User: How can a nanobody grip a site where greasy, methionine-rich helices sit beside exposed backbone and charged side chains? The target is an SCP2 sterol-binding domain-containing protein from a Clostridia bacterium.

Target: MSFPFKNDRDQAKDFLYGYILTALADPEASAGWRQLNGEIGIKVTDLDIGFTLQCSPDKVEASHGYPEKPETGLLLSSDTFHKLFTGKGNPMIEFAMGRIKTAGDMGAVLKIVGFLPQNVKVYQQYLSDKGLA

Starting nanobody: QVQLVESGGALVQPGGSLRLSCAASGFTSNRKGPRWYRQAPGKEREWVAGMLVYARFTSYEDSVKGRFTISRDDARNTVYLQMNSLKPEDTAVYYCNVESSGDYWGQGTQVTVSS

Predicted complex (target, then binder):
Amino acid sequence: MSFPFKNDRDQAKDFLYGYILTALADPEASAGWRQLNGEIGIKVTDLDIGFTLQCSPDKVEASHGYPEKPETGLLLSSDTFHKLFTGKGNPMIEFAMGRIKTAGDMGAVLKIVGFLPQNVKVYQQYLSDKGLA
Amino acid sequence: QVQLVESGGALVQPGGSLRLSCAASGFTSNRKGPRWYRQAPGKEREWVAGMLVYARFTSYEDSVKGRFTISRDDARNTVYLQMNSLKPEDTAVYYCNVESSGDYWGQGTQVTVSS
């Protein structure tokens, strides 16, 4: 399954950031992220797009850019992101395959892998609202 | 210096078994999920098996499920791939892969399944 904006980095960045903000506003989708105290970097490797999440129980704040030395980093292609967030992939299997690369805290990474399916419904709806599903 | 050395590849008859080993040196603790890949002549390299040690989770490519088993021996710093009920389509060079502070590969070991 292919990510729909592989040929337009700026459109891909706007689309993904919009999704992140939508998910963080949703109580179910953001629940796992709020349990992570600290900084999470997310890098979409084939498009060289990055995001930073500052996670706390009260809120999760998102910004553009992958941190230079993240406390926890997740690195994956746009296609792997799309596969996982459309519910077409198993995060544990994708991690075992090495399609999700990591930096820093493995404890946080394993928690993210465990709750990532909670983010699928919002992504599917986001695609539908944008006329892409 | 991190090194991975695969061994155990051989010529075997269909239905036979082999155990591949991947000896790791220069690693410390905190290695992320060992994996096995293979590459047949004229084909792209494909994932065969992977392990998430912290979650005690293993996963396999569909065509090898039930026949292959990935494992590791922490005392010997070695990863294994037990291959049973081998078929001609399993013929390939097998590579181990370990993620640590970087992504590390061995040079491969040849498995040939032929009558």

Advisor: It has to cover nonpolar surface while giving partners to any polar groups it buries. All structures and outcomes here are computed predictions, with nothing measured experimentally. Numbering runs sequentially along each chain, without an antibody scheme, and substitutions are always in the binder.

User: With the starting design as the current lead, what does K32Y+F57W+D103Q do?

Advisor: The predicted effect is strongly negative. In the lead, binder K32 hydrogen-bonds to target T102, binder F57 rests against target M92, I93 and A96, and binder D103 forms a salt bridge with target K101. Added bulk or lost charge could be responsible, but the variant has no reliable pose to inspect.

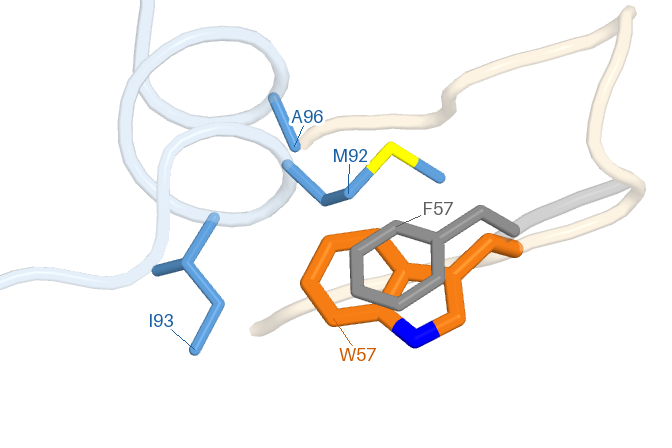
F57W beside target M92, I93 and A96, with the old side chain gray, the new one orange and target residues blue. Throughout, dashed lines are the polar contacts of just the one model drawn; only those that persist from model to model count as bonds in the text.

User: What about K32S alone, in CDR1?

Advisor: The predicted effect is neutral, so the lead stays. Serine still hydrogen-bonds to target T102 and touches M106, though the bond to the T102 backbone goes and other contacts shift. The long, charged lysine seems dispensable.

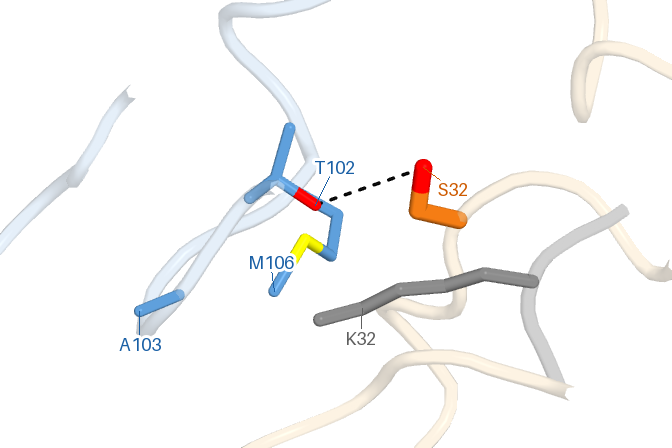
K32S with target T102, A103 and M106.

User: And Y54K, in CDR2?

Advisor: This is also neutral in the prediction, and is not kept. Lysine lies against target M106 and L110 as tyrosine does, so its hydrocarbon stem can probably stand in for the ring.

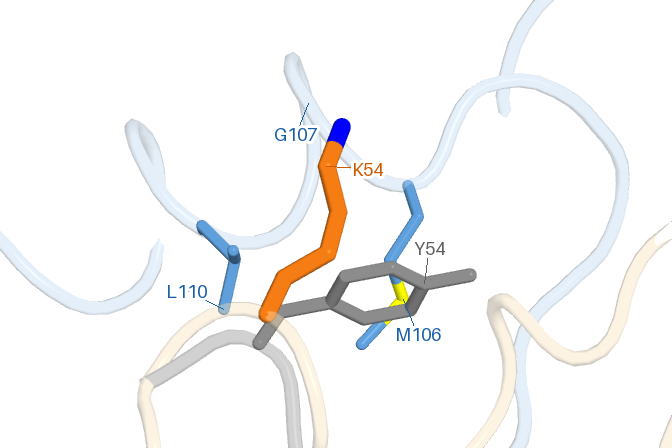
Y54K with target M106, G107 and L110.

User: How does L52Y+Y54W+F57H fare?

Advisor: It has a large negative predicted effect. The original CDR2 residues cover a nonpolar patch including target M92, F95, A96 and L110. Bigger or more polar rings may fit it poorly, but the design cannot be placed with confidence and no substitution is isolated.

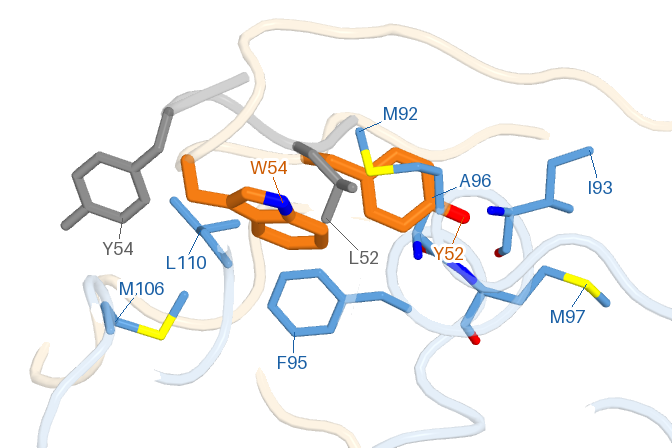
L52Y+Y54W laid onto the lead's pose, near target M92, F95, A96, M106 and L110.

User: What happens with E99T, in CDR3?

Advisor: The effect is predicted to be strongly negative. Binder E99 lies along target K101 and hydrogen-bonds to the backbone of T102, whereas threonine yields no dependable complex. It probably lacks the reach for that bond, and it removes a negative charge beside the target lysine.

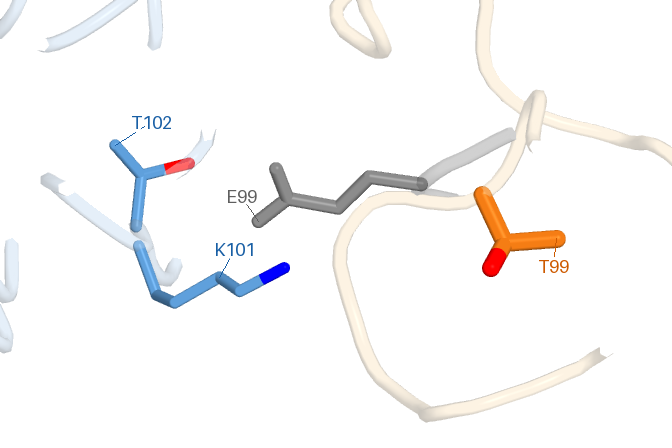
E99T laid onto the lead's pose, with target K101 and T102.

User: And K32R+R35L+F57L?

Advisor: Sharply negative, by the prediction, with no trustworthy pose. Binder R35, in CDR1, hydrogen-bonds to the backbone of target A96 and touches M97 and G98. A leucine side chain cannot make that bond, although the changes at binder positions 32 and 57 could also contribute.

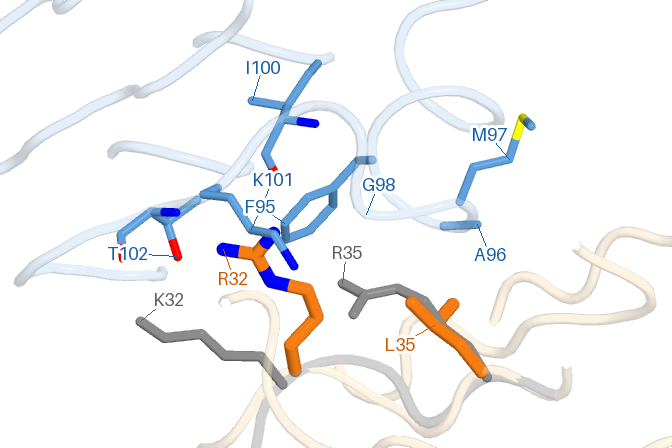
R35L+K32R overlaid on the lead's pose, near target A96, M97, G98 and T102.

User: What does R35G+Y54R+E99Y give?

Advisor: A heavily negative predicted effect. It removes the binder arginine and glutamate that bond to the backbone of target A96 and T102, and puts a charge near target L110. Losing those bonds is a plausible cause, but no credible complex emerges to confirm it.

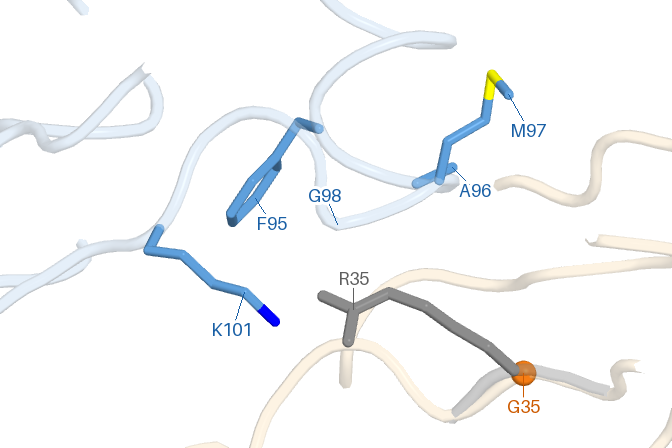
R35G overlaid on the lead's pose, near target A96, M97 and G98.

User: How about L52W+F57Y+E99I?

Advisor: The predicted effect is again strongly negative, and the binding geometry is uncertain. Isoleucine cannot reproduce glutamate's hydrogen bond to target T102, while the larger CDR2 side chains may crowd target M92 and A96. Given E99T, the change at binder position 99 might suffice.

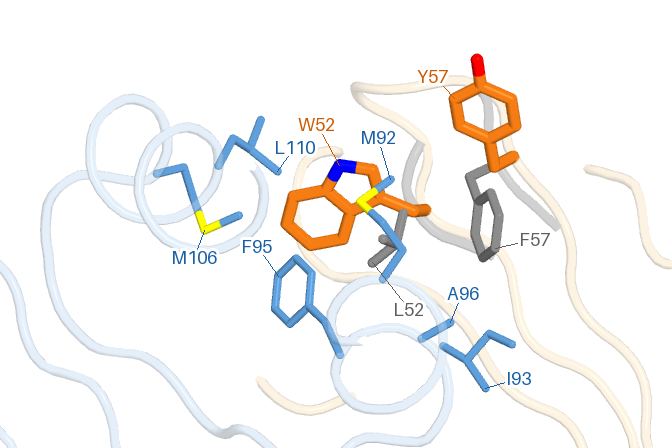
L52W+F57Y placed on the lead's pose, near target M92, I93, F95 and A96.

User: What does G33I do, in CDR1?

Advisor: Its predicted effect is strongly positive, and this design becomes the current lead. Glycine makes no lasting contact, whereas isoleucine nestles against target M106, which binder K32 stops touching. Binder R31 also gains a salt bridge to target D105, and binder W47 gains packing and a backbone hydrogen bond with target A96. The branched side chain probably fills empty space and may steady the loop.

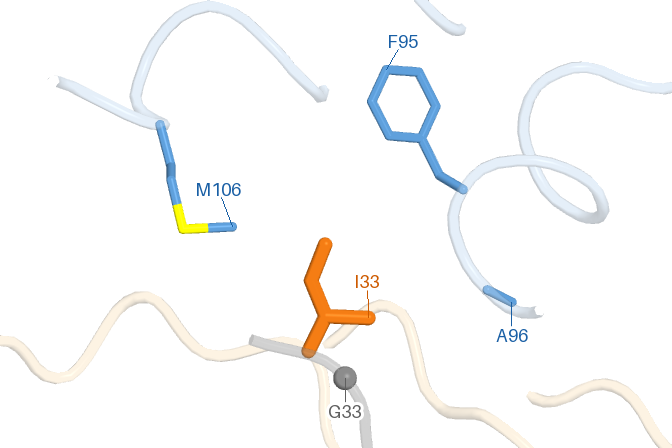
G33I with target F95, A96 and M106.

User: On that lead, what about R31A+S59R+N97S?

Advisor: The predicted effect is negative, so the lead stands. Alanine keeps contact with target M106 but gives up G107 and the D105 salt bridge. The new arginine leans on target I93, and the serine loses a glancing contact with target K101. Binder I33 gains target F95, but binder R35 and Y37 lose their hold on target M97. The lost polar contacts may outweigh the new packing.

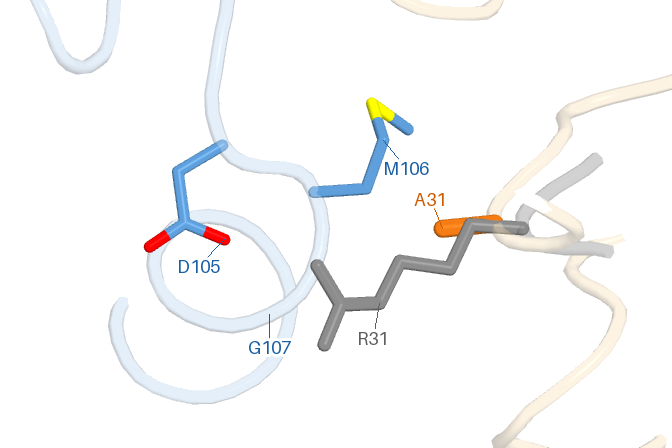
R31A with target D105, M106 and G107.

User: And K32H+L52I+S100V?

Advisor: Here the predicted effect is positive, and all three carry forward into the current lead. Binder I52 keeps leucine's contacts with target M92 and F95 and adds A96, while binder A55 now meets target L110. Histidine only grazes target M106, replacing a lysine that by now has no steady partner, and valine loses serine's faint touch there. Better CDR2 packing is a reasonable explanation, but no single substitution can take the credit.

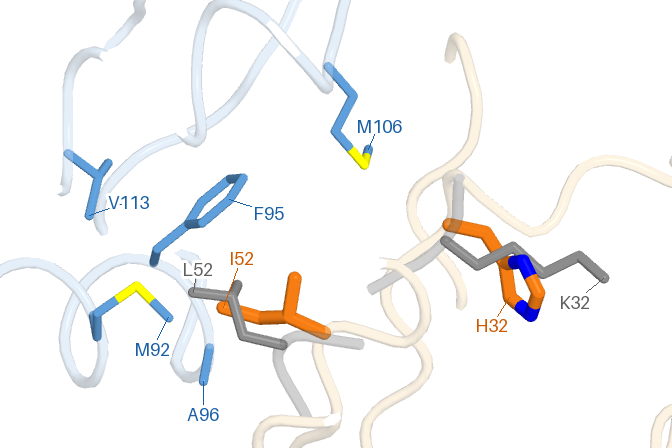
L52I+K32H with target M92, F95, A96 and M106.

User: What happens with R35I alone?

Advisor: The prediction shows a large negative effect. In the current lead, binder R35 hydrogen-bonds to the backbone of target F95 and A96, and with isoleucine no convincing pose remains. Those bonds apparently matter more than any repulsion between the arginine and nearby target K101.

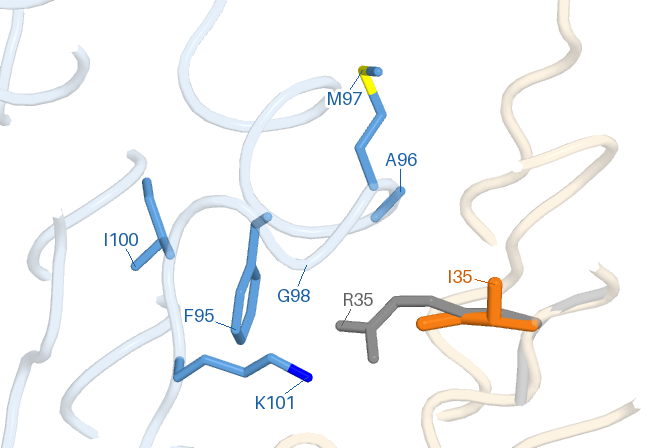
R35I laid onto the lead's pose, near target F95, A96, M97 and K101.

User: How does R35P+G50Y+Y54W fare?

Advisor: Its predicted effect is severely negative, leaving the complex unresolved. Proline removes arginine's hydrogen bonds and may distort the binder's strand. Tyrosine adds bulk where binder G50 just brushes target A96, and tryptophan enlarges the ring against target L110. Any of these could contribute.

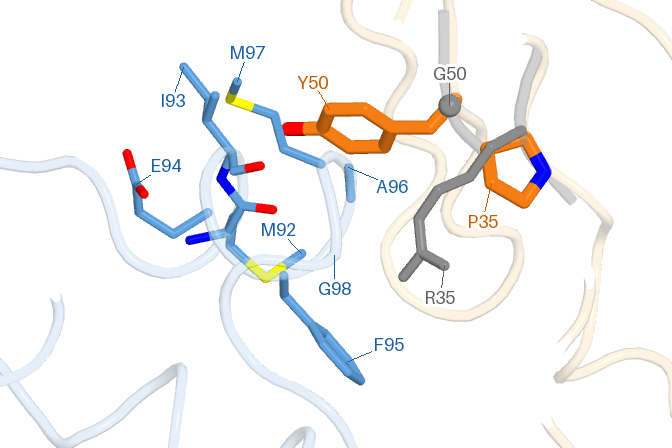
R35P+G50Y placed on the lead's pose, near target I93, F95, A96 and M97.

User: What about Y54L?

Advisor: The predicted effect is large and positive, making this the current lead. Leucine sits against target L110 just as tyrosine does, so the contacts do not explain the gain. A compact aliphatic side chain may simply fit better than a ring or the charged lysine tried earlier.

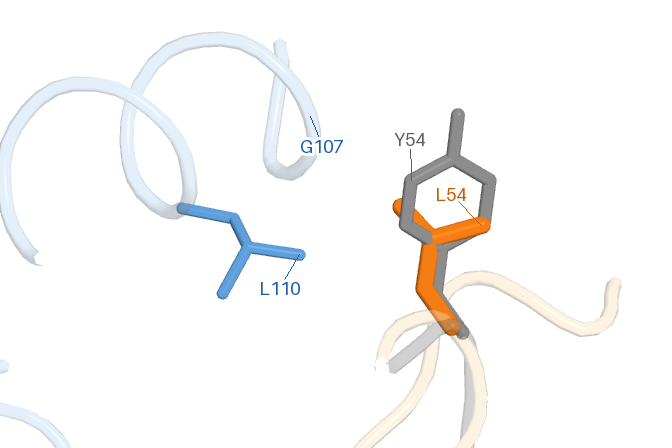
Y54L with target G107 and L110.

User: And G50D, in CDR2?

Advisor: A strongly negative effect is predicted. Glycine lies at the edge of target A96, and the aspartate variant finds no reliable placement. There may be too little room for a side chain, or a cost to burying an unpaired charge.

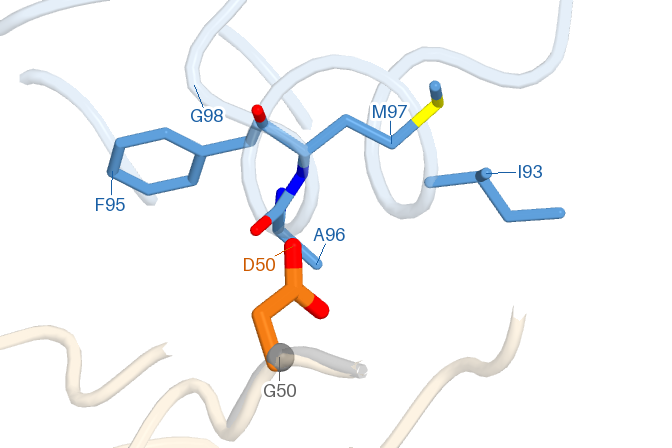
G50D overlaid on the lead's pose, near target I93, A96 and M97.

User: What does R31L+R35V+I52V do?

Advisor: The predicted effect is steeply negative, with no dependable pose. The substitutions remove the side chains that pair with target D105 and bond to the backbone of F95 and A96, and shorten the one against target M92. R35I suggests that losing binder R35 could be enough.

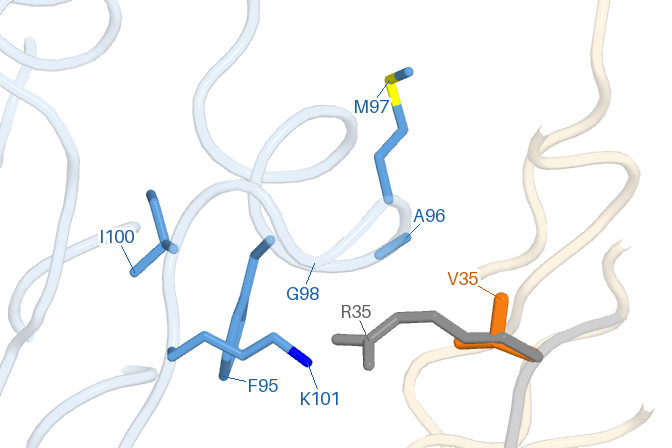
R35V laid onto the lead's pose, near target F95, A96, M97 and K101.

User: Which design comes out best overall?

Advisor: The one carrying K32H+G33I+L52I+Y54L+S100V. It is predicted to be far better than the start, with a confidently modelled interface.

Final nanobody: QVQLVESGGALVQPGGSLRLSCAASGFTSNRHIPRWYRQAPGKEREWVAGMIVLARFTSYEDSVKGRFTISRDDARNTVYLQMNSLKPEDTAVYYCNVEVSGDYWGQGTQVTVSS

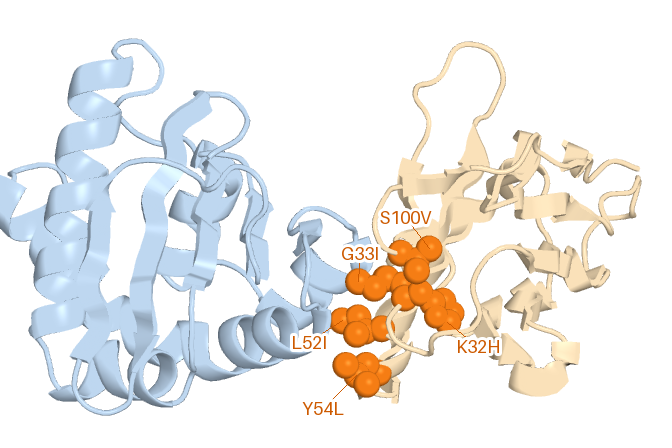
The whole final complex, with the target pale blue, the binder pale orange and side chains that differ from the start as orange spheres.

User: What does this target want from a binder?

Advisor: The predictions favor compact nonpolar side chains on the target's helices: binder I33 against target F95 and M106, binder L54 and A55 against target L110, and binder I52, alongside aromatic F57, against target M92 and A96. G33I and Y54L have the clearest support, since each helps alone.

They also favor long polar side chains that reach the target's backbone: binder R35 for target F95 and A96, and binder E99 for target T102. Binder R31 and D103 pair with target D105 and K101 respectively, and the binder's framework Y37 and W47 hold target M97, though none of these four is tested alone.

Binder position 32 appears tolerant. The predictions argue against replacing binder R35 or E99, against aspartate at binder position 50 and, less certainly, against crowding CDR2 with larger rings.